# A nanobody for a Flavobacterium DUF4426 domain-containing protein

The target is a DUF4426 domain-containing protein from Flavobacterium: MANKTILAFTAVCLLFACKSAPSYSKVNPLTTCEVDFKCSETLHKNASLEFKMAEYANSTATIVEQQESLVVELTKDKIVEKGIQDANYREHFLIQLADPKKTVGVSAVQKFVFGKFCYCKGEAGYFEVTDFEVSYTSNGKVGRYVITYSVPNSKIQKQKIEFELR

The starting nanobody, numbered sequentially along its chain: QVKLQESGGGLVQPGGSLRLSCASSVPISSFFGMGWYRQAPGKQRELVAGISRGGGTYYADSVKGRFTISRDDAKNTVFLQMNSLTTEDTAVYYCNAMRLTRYDFSRYWGQGTQVTVSS

The two are predicted to dock like this:
């Protein structure tokens, strides 16, 4: 009776092994940052995205306080050397994730906004990314996301962004 | 509050020149960049020229070699010199500025100035 109870308790614990949900504190430095760009990474805890589509390239994306979600913010800024006349260029990635205590990986990606800022060929501004596929791997401490995305009705097609949370 | 005010539009004959100015109520060094858009009747607004804080420039193919964008930080003003004008250059010209902060993106527009190229 006691040995069967202990074995059953042990077996239940093994069958329902409580995985520690990750408690992310930061985004690791991007390993895919291009040579002529400066990249930055910020994790916004208790945050969500608001996207407002507007005419005349006035769409906005705002990070707002929201319990039980996170926002990963990535920027890629073209390096402009002193004395060299180059047009400024920035890419801005905003990815909302579910609370890791509830879910991680593919199903955790809730919203994706891409921003492109330049005086250049093509439209600049924020775009809500509704066409994307997610790949996720983890070693228990680090969660790695690879997102392939396209912006509908745009020349921005089959692009990729990668990041690691720890 | 950021305000942009265009001036210098008007009526000009084909082959003529105009110089547009855009005065900013704040230092233009605070912007990521500034540019000129135009919108002809029945057409969408299109980027004509842009200039970055570092001085780098962009021109649409339709205006390369004829238009020159420049900035004067001391006067908080961006200029568009338009030479060899044709009737296809007839449009409302809008000044635009972009400001990027760590957490936000802001875009500002002037009210527009009419350029008419007609004989």
């Amino acid at each position: 009776m006691a040995n069967k109870t202990i074995l059953a308790f042990t077996a239940v614990c093994l069958l329902f092994a409580c995985k520690s949900a990750p408690s992310y504190s930061k985004v690791n430095p991007l390993t895919t940052c291009e040579v002529d760009f400066k990249c930055s990474e910020t994790l916004h805890k208790n945050a969500s995205l608001e996207f407002k589509m507007a005419e005349y390239a006035n769409s906005t994306a705002t990070i707002v306080e929201q319990q039980e979600s996170l926002v990963v913010e990535l920027t890629k800024d073209k390096i402009v050397e002193k004395g060299i006349q180059d047009a400024n260029y920035r890419e801005h990635f905003l990815i909302q994730l579910a609370d890791p205590k509830k879910t991680v990986g593919v199903s955790a990606v809730q919203k994706f906004v891409f921003g492109k800022f330049c005086y250049c060929k093509g439209e600049a501004g924020y775009f809500e990314v509704t066409d994307f596929e997610v790949s996720y791997t983890s070693n228990g401490k680090v969660g790695r996301y690879v997102i392939t995305y396209s912006v509908p009705n745009s020349k921005i097609q089959k692009q990729k962004i990668e990041f690691e949370l720890r | 509050q950021v305000k942009l005010q265009e001036s210098g539009g008007g009526l000009v004959q084909p082959g003529g020149s105009l110089r547009l100015s855009c005065a900013s109520s704040v230092p233009i060094s605070s912007f990521f960049g500034m540019g000129w858009y135009r919108q002809a009747p029945g057409k969408q607004r299109e980027l004509v020229a842009g200039i970055s804080r570092g001085g780098g420039t962009y021109y649409a193919d339709s205006v390369k070699g004829r238009f020159t964008i420049s900035r004067d930080d001391a006067k908080n003003t961006v200029f568009l010199q338009m030479n060899s004008l044709t009737t296809e250059d007839t449009a409302v010209y809008y000044c635009n500025a972009m400001r990027l902060t760590r957490y936000d993106f802001s875009r500002y527009w002037g009210q527009g100035t009419q350029v008419t190229v007609s004989s």

All structures and binding effects here are computed estimates that no experiment has tested.

1. What happens when the binder receives Y58W in CDR2 and N96Y in CDR3? The predicted effect is strongly negative. In the parent sequence, Y58 rests against target Y119 and N96 hydrogen-bonds to that same tyrosine, while the mutant has no reliable pose. Both edits add bulk around one target side chain, so crowding is plausible, though either could be responsible.

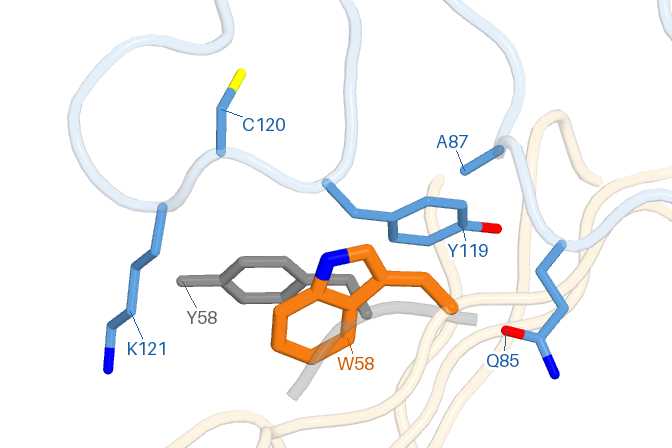
Y58W near target Q85, A87, Y119, C120 and K121, with the old side chain gray, the new one orange and target residues blue. Only one of the repeated predictions is pictured each time, with dashes for its possible hydrogen bonds; only those that persist from model to model count as bonds in the text.

2. How does R53L in CDR2 fare? Its predicted effect is negative. Neither arginine nor leucine holds a lasting contact with the target here. Elsewhere, binder R107 gains contact with target N58, and binder F32 loses target F117. That loss may matter, but the contacts do not show how the edit causes it.

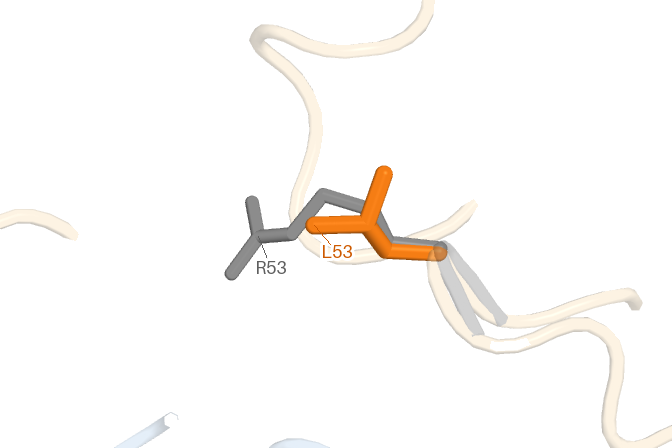
R53L, with the old binder overlaid on the new pose and no target residue near enough to draw.

3. What follows from pairing G33Q in CDR1 with L100D in CDR3? The pair has a strongly negative predicted effect, and no dependable pose remains. The backbone of binder G33 normally hydrogen-bonds to target Y119, and binder L100 lies against target R90 and F117. Glutamine may not fit where glycine does, or aspartate may be a poor partner for the F117 ring.

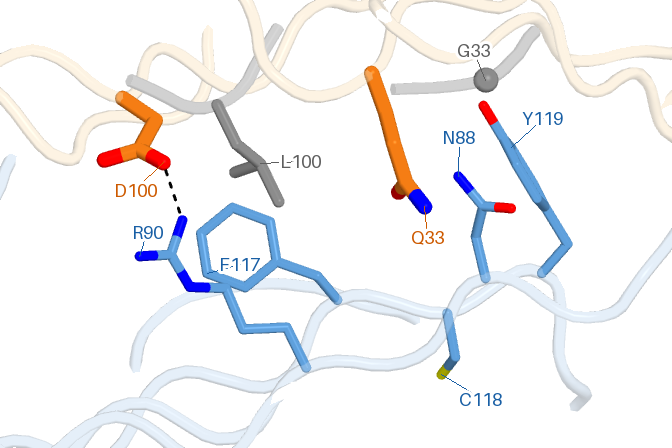
L100D and G33Q beside target N88, R90, F117, C118 and Y119.

4. Suppose CDR1 takes both F32I and M34S: what is the result? The predicted effect is negative by a wide margin, with the binder's placement left uncertain. In the parent sequence, F32 covers target N88 and F117, while M34 only grazes target Y119. Isoleucine gives up a broad aromatic face, and serine may weaken the nanobody's core, where this methionine usually sits. Either could explain the decline.

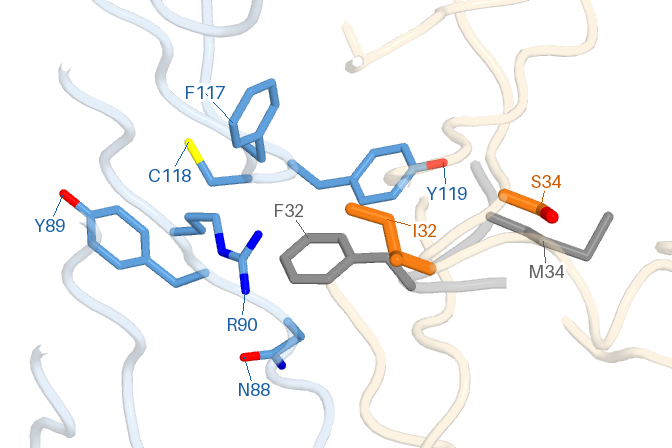
F32I and M34S with target N88, Y89, R90, F117, C118 and Y119.

5. What do G33P in CDR1 and G54R in CDR2 do together? Their predicted effect is strongly negative, and the model settles on no credible pose. Binder G33 supplies a backbone hydrogen bond to target Y119, whereas binder G54 just brushes target I84. Proline restricts the backbone and lacks an amide hydrogen, which could disrupt that bond, although the arginine cannot be excluded as a cause.

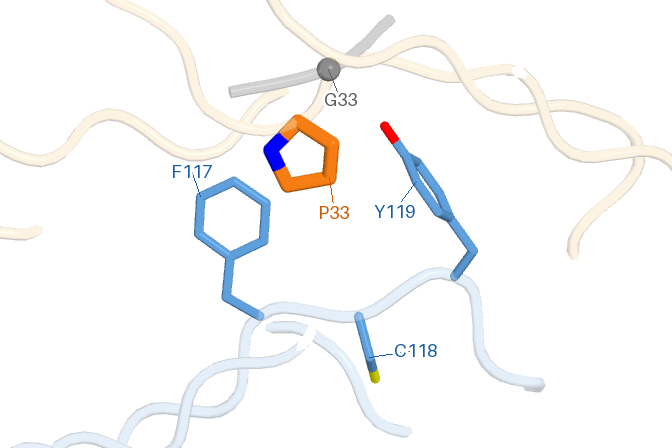
G33P next to target F117, C118 and Y119.

6. What does the single CDR3 edit N96V do? The predicted effect is sharply negative, and the pose becomes unreliable. Valine is close to asparagine in size, but its side chain cannot make the hydrogen bond to target Y119. This suggests that the position needs a suitably placed polar group.

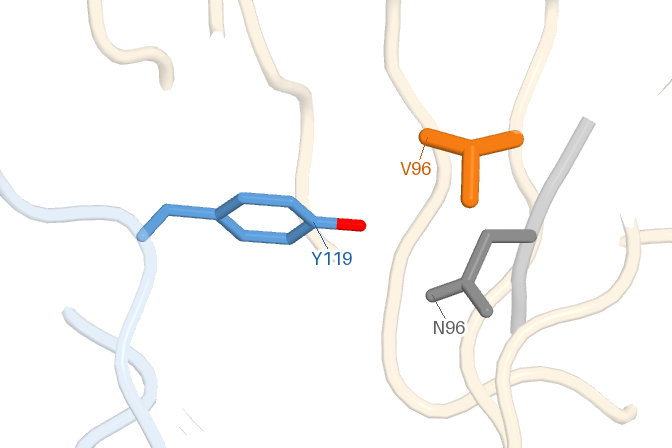
N96V beside target Y119.

7. How does the binder respond to G54Y in CDR2? The predicted effect is neutral. Glycine has only a glancing contact with target I84, and the tyrosine reaches target V80. There appears to be room for a large side chain here, but the added contact brings no clear gain, so the parent sequence stays.

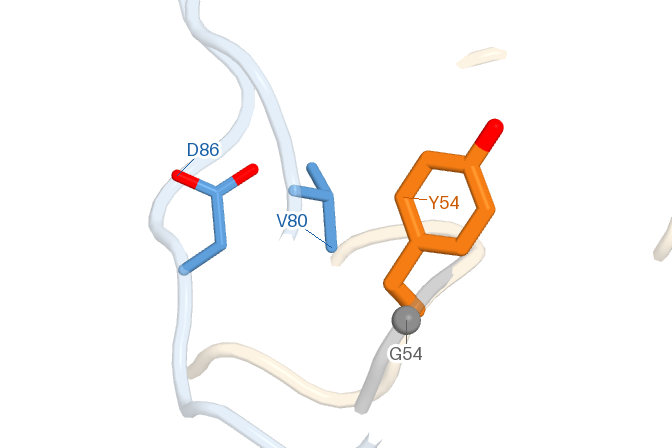
G54Y near target V80 and D86.

8. What comes of R107L in CDR3? This mutant has a negative predicted effect. Binder R107 hydrogen-bonds to the backbone of target A124, and with leucine there is no trustworthy pose. A branched, nonpolar side chain may be ill suited to this spot beside the target's polar backbone.

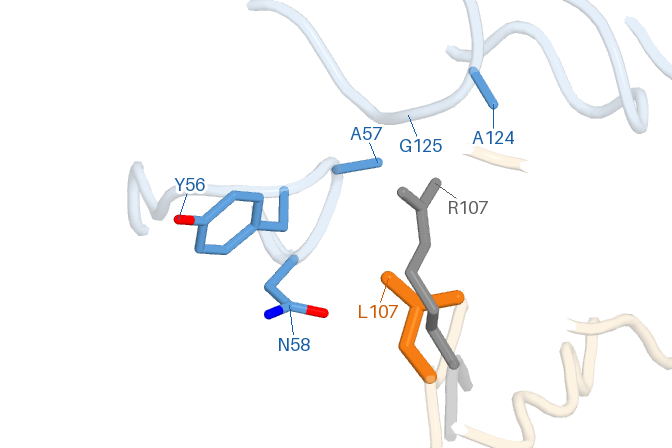
R107L among target Y56, A57, N58, A124 and G125.

9. What if G50R in CDR2 accompanies L100F in CDR3? The predicted effect is heavily negative, again without a reliable pose. In the parent sequence, G50 lightly touches target Y119, and L100 sits against target R90 and F117. Arginine could intrude on the space Y119 occupies, and phenylalanine could overfill the leucine's site, but their effects cannot be separated.

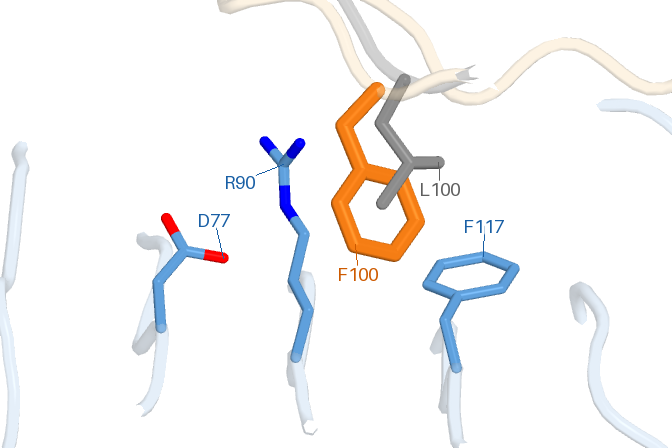
L100F with target D77, R90 and F117.

10. How does N96Y in CDR3 fare on its own? Its predicted effect is strongly negative. The asparagine's hydrogen bond to target Y119 is gone, along with any dependable pose. Tyrosine has a hydroxyl, but probably holds it too far out on too large a ring. This edit alone could account for mutant 1, leaving Y58W unjudged.

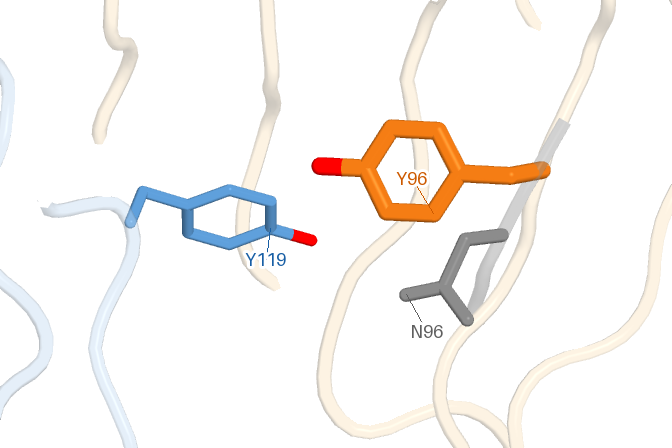
N96Y beside target Y119.

11. What is the consequence of D104T in CDR3? The predicted effect is positive, and this mutant becomes the parent sequence. Aspartate only grazes target Y126, while threonine lightly touches target S59, T60 and Y126. Binder L100 also gains contact with that tyrosine. Removing a charge may help the loop settle against these uncharged residues, though such faint contacts explain little by themselves.

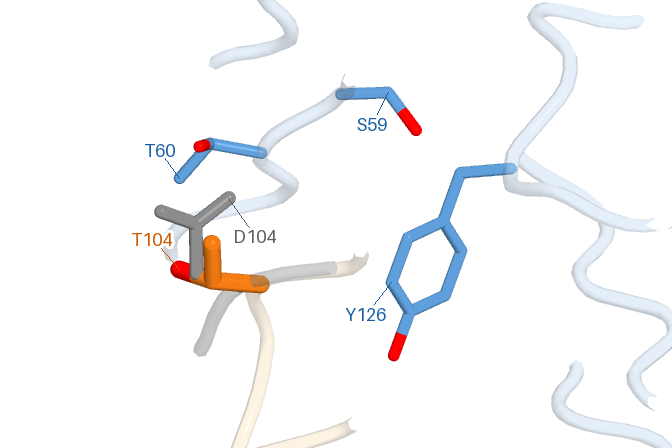
D104T near target S59, T60 and Y126, with the old binder overlaid on the new pose.

12. With D104T in place, what does M98F in CDR3 do? It has a strongly negative predicted effect. Binder M98 contacts target Y119 and A124 and hydrogen-bonds to Y119 through its backbone. Phenylalanine also reaches target F117 and G125, but that bond disappears and the pose moves. Binder Y103 loses target A61 and its hydrogen bond to target E73, pairing its backbone with target I63 instead, while binder F105 now pairs with A61. The rigid ring seems to push CDR3 out of register along the target strand.

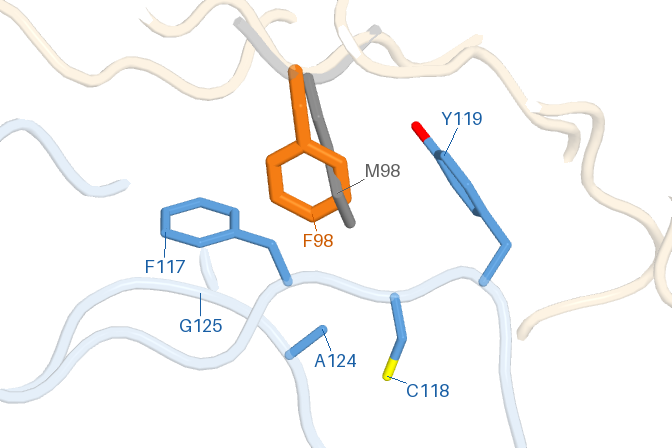
M98F with target F117, C118, Y119, A124 and G125, the old binder overlaid on the new pose.

13. What results from combining Y58N in CDR2 with R107Q in CDR3? The predicted effect is positive, so both edits join D104T in the parent sequence. Binder Y58 lies against target Y119 and C120, and the asparagine replacing it hydrogen-bonds to the Y119 backbone. Binder Q107 keeps the backbone hydrogen bond to target N58 that arginine makes in the D104T design. Binder F32 gains a backbone bond to target N88 and framework Y37 meets target Y119, while binder L100 loses target Y126. A better fit around Y119 is plausible, but neither edit can take the credit alone.

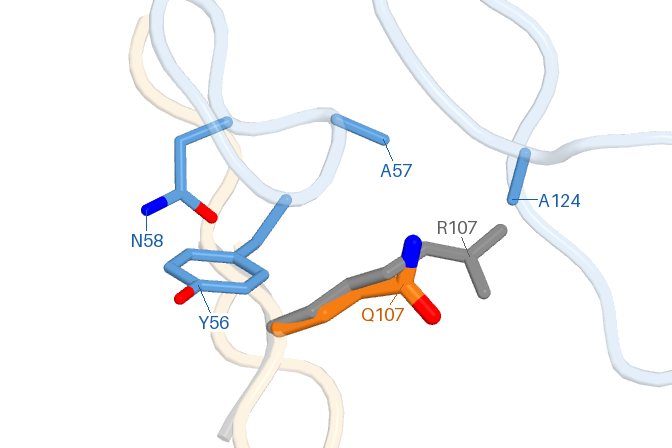
R107Q near target Y56, A57, N58 and A124.

14. What does G55N in CDR2 change? Its predicted effect is neutral, and it is not kept. Glycine skims target Q85, while asparagine finds no lasting partner. Binder G54 gains a backbone hydrogen bond to target D86 and binder L100 regains target Y126, but binder F32 loses its bond to target N88. These changes may roughly cancel.

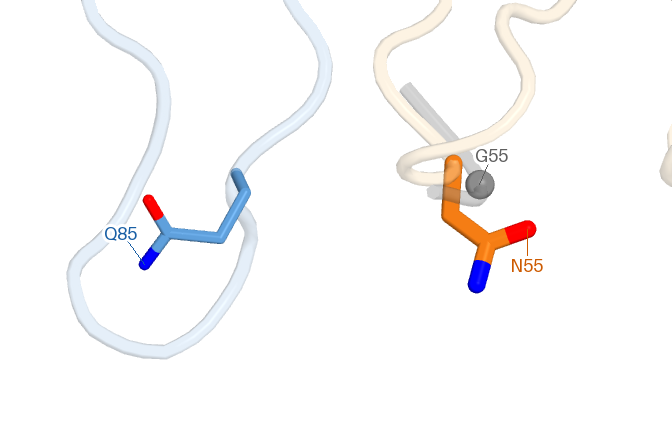
G55N beside target Q85.

15. How does F105Q in CDR3 compare with the parent sequence? The predicted effect is negative. Binder F105 contacts target F117, A124, G125 and Y126, and pairs its backbone with target S59. Glutamine still touches F117 and Y126 and hydrogen-bonds to target R90 and Y126, but loses the rest. The binder shifts: its L100 engages target A87, its F32 trades target F117 for Y119 and loses its bond to target N88, and its S52 leaves N88. New polar bonds apparently cannot replace the ring's broad coverage.

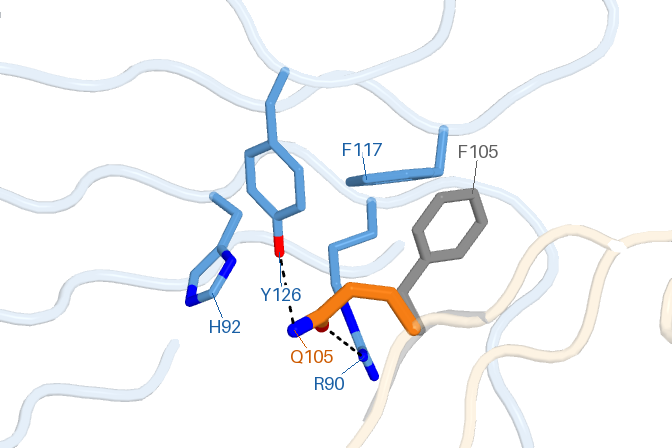
F105Q with target R90, H92, F117 and Y126, the old binder overlaid on the new pose.

16. What happens with T57Y in CDR2 plus R102S in CDR3? The predicted effect is neutral, leaving the parent sequence unchanged. Binder T57 only brushes target A87, while tyrosine lies against target Q85 and forms backbone hydrogen bonds with target D86 and A87. Serine gives up binder R102's salt bridge to target E73 and its backbone bond to target Y126. A gain may be offsetting a loss, or neither edit may matter much.

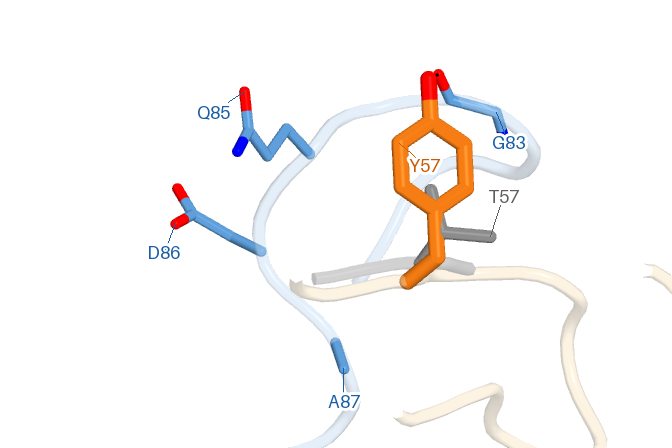
T57Y near target G83, Q85, D86 and A87.

17. What do the neighboring CDR3 edits R102L and Y103V produce? Together they have a strongly negative predicted effect. Leucine, like serine in mutant 16, loses the bonds to target E73 and Y126. Binder Y103 spreads across target A61, I63, E73, H92 and L94 and hydrogen-bonds to E73. Valine keeps the backbone pairing with A61 but otherwise rests only on target T62. Losing the tyrosine is the likelier cause, although the edits are not tested separately.

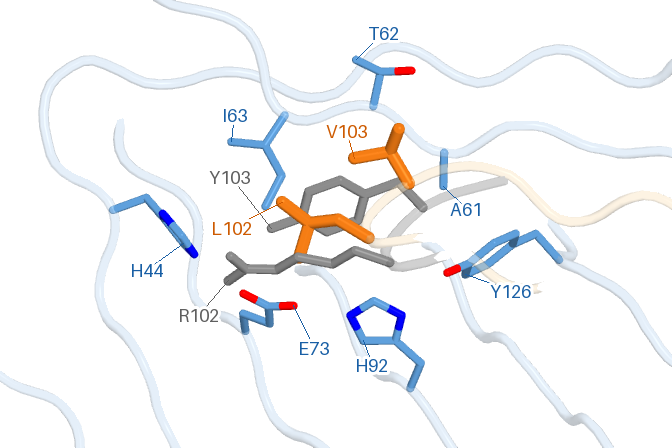
Y103V and R102L with target H44, A61, T62, I63, E73, H92 and Y126.

18. What is the outcome of N58D in CDR2 with F105L in CDR3? The predicted effect is strongly negative. Binder N58 hydrogen-bonds to the backbone of target Y119, which aspartate merely grazes, perhaps because it cannot donate that bond. Leucine keeps target F117 and Y126 but loses A124, G125 and the backbone pairing with S59, as glutamine does. Binder Y103 also leaves target A61, and new contacts with target H44, Y56 and A57 do not compensate. Both edits may contribute.

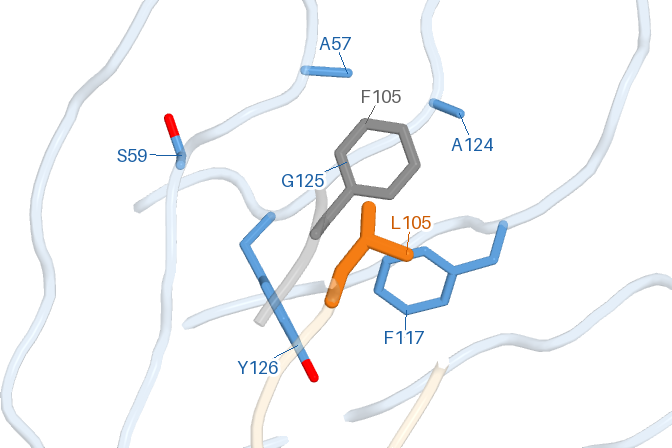
F105L among target A57, S59, F117, A124, G125 and Y126.

The best design is mutant 13, which carries Y58N, D104T and R107Q. Its predicted effect relative to the start is strongly positive, and its interface is modeled with confidence.

Its sequence is: QVKLQESGGGLVQPGGSLRLSCASSVPISSFFGMGWYRQAPGKQRELVAGISRGGGTNYADSVKGRFTISRDDAKNTVFLQMNSLTTEDTAVYYCNAMRLTRYTFSQYWGQGTQVTVSS

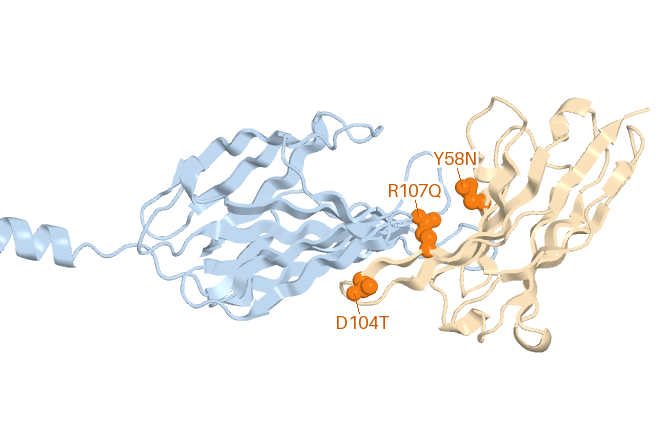
The final complex, with the target pale blue, the binder pale orange and side chains that differ from the start as orange spheres.

The predictions favor a binder that closely surrounds target Y119. Binder G33, N58, N96 and M98 hydrogen-bond to it, while framework Y37 and L47 lie against it. Position 96 appears to need a small polar side chain, and at 98 flexible methionine does much better than phenylalanine. Glycine at 33 and 50 is the cautious choice, although those positions are only changed in pairs.

The predictions also favor nonpolar cover for target F117 from binder F32, L100 and F105, with the F105 ring extending over target A124 to Y126. The backbones of binder Y103 and F105 pair with the target strand at A61 and S59, and the tyrosine side chain reaches target I63, E73, H92 and L94. Threonine is preferred to aspartate at binder 104, and polar glutamine is accommodated at 107. Binder positions 54 and 55 tolerate the edits tried, and the R102 salt bridge may be dispensable. The changes to avoid are added bulk at binder 96 or 98, valine at 96, leucine at 53 or 107, and loss of the aromatic ring at 105 and probably at 103.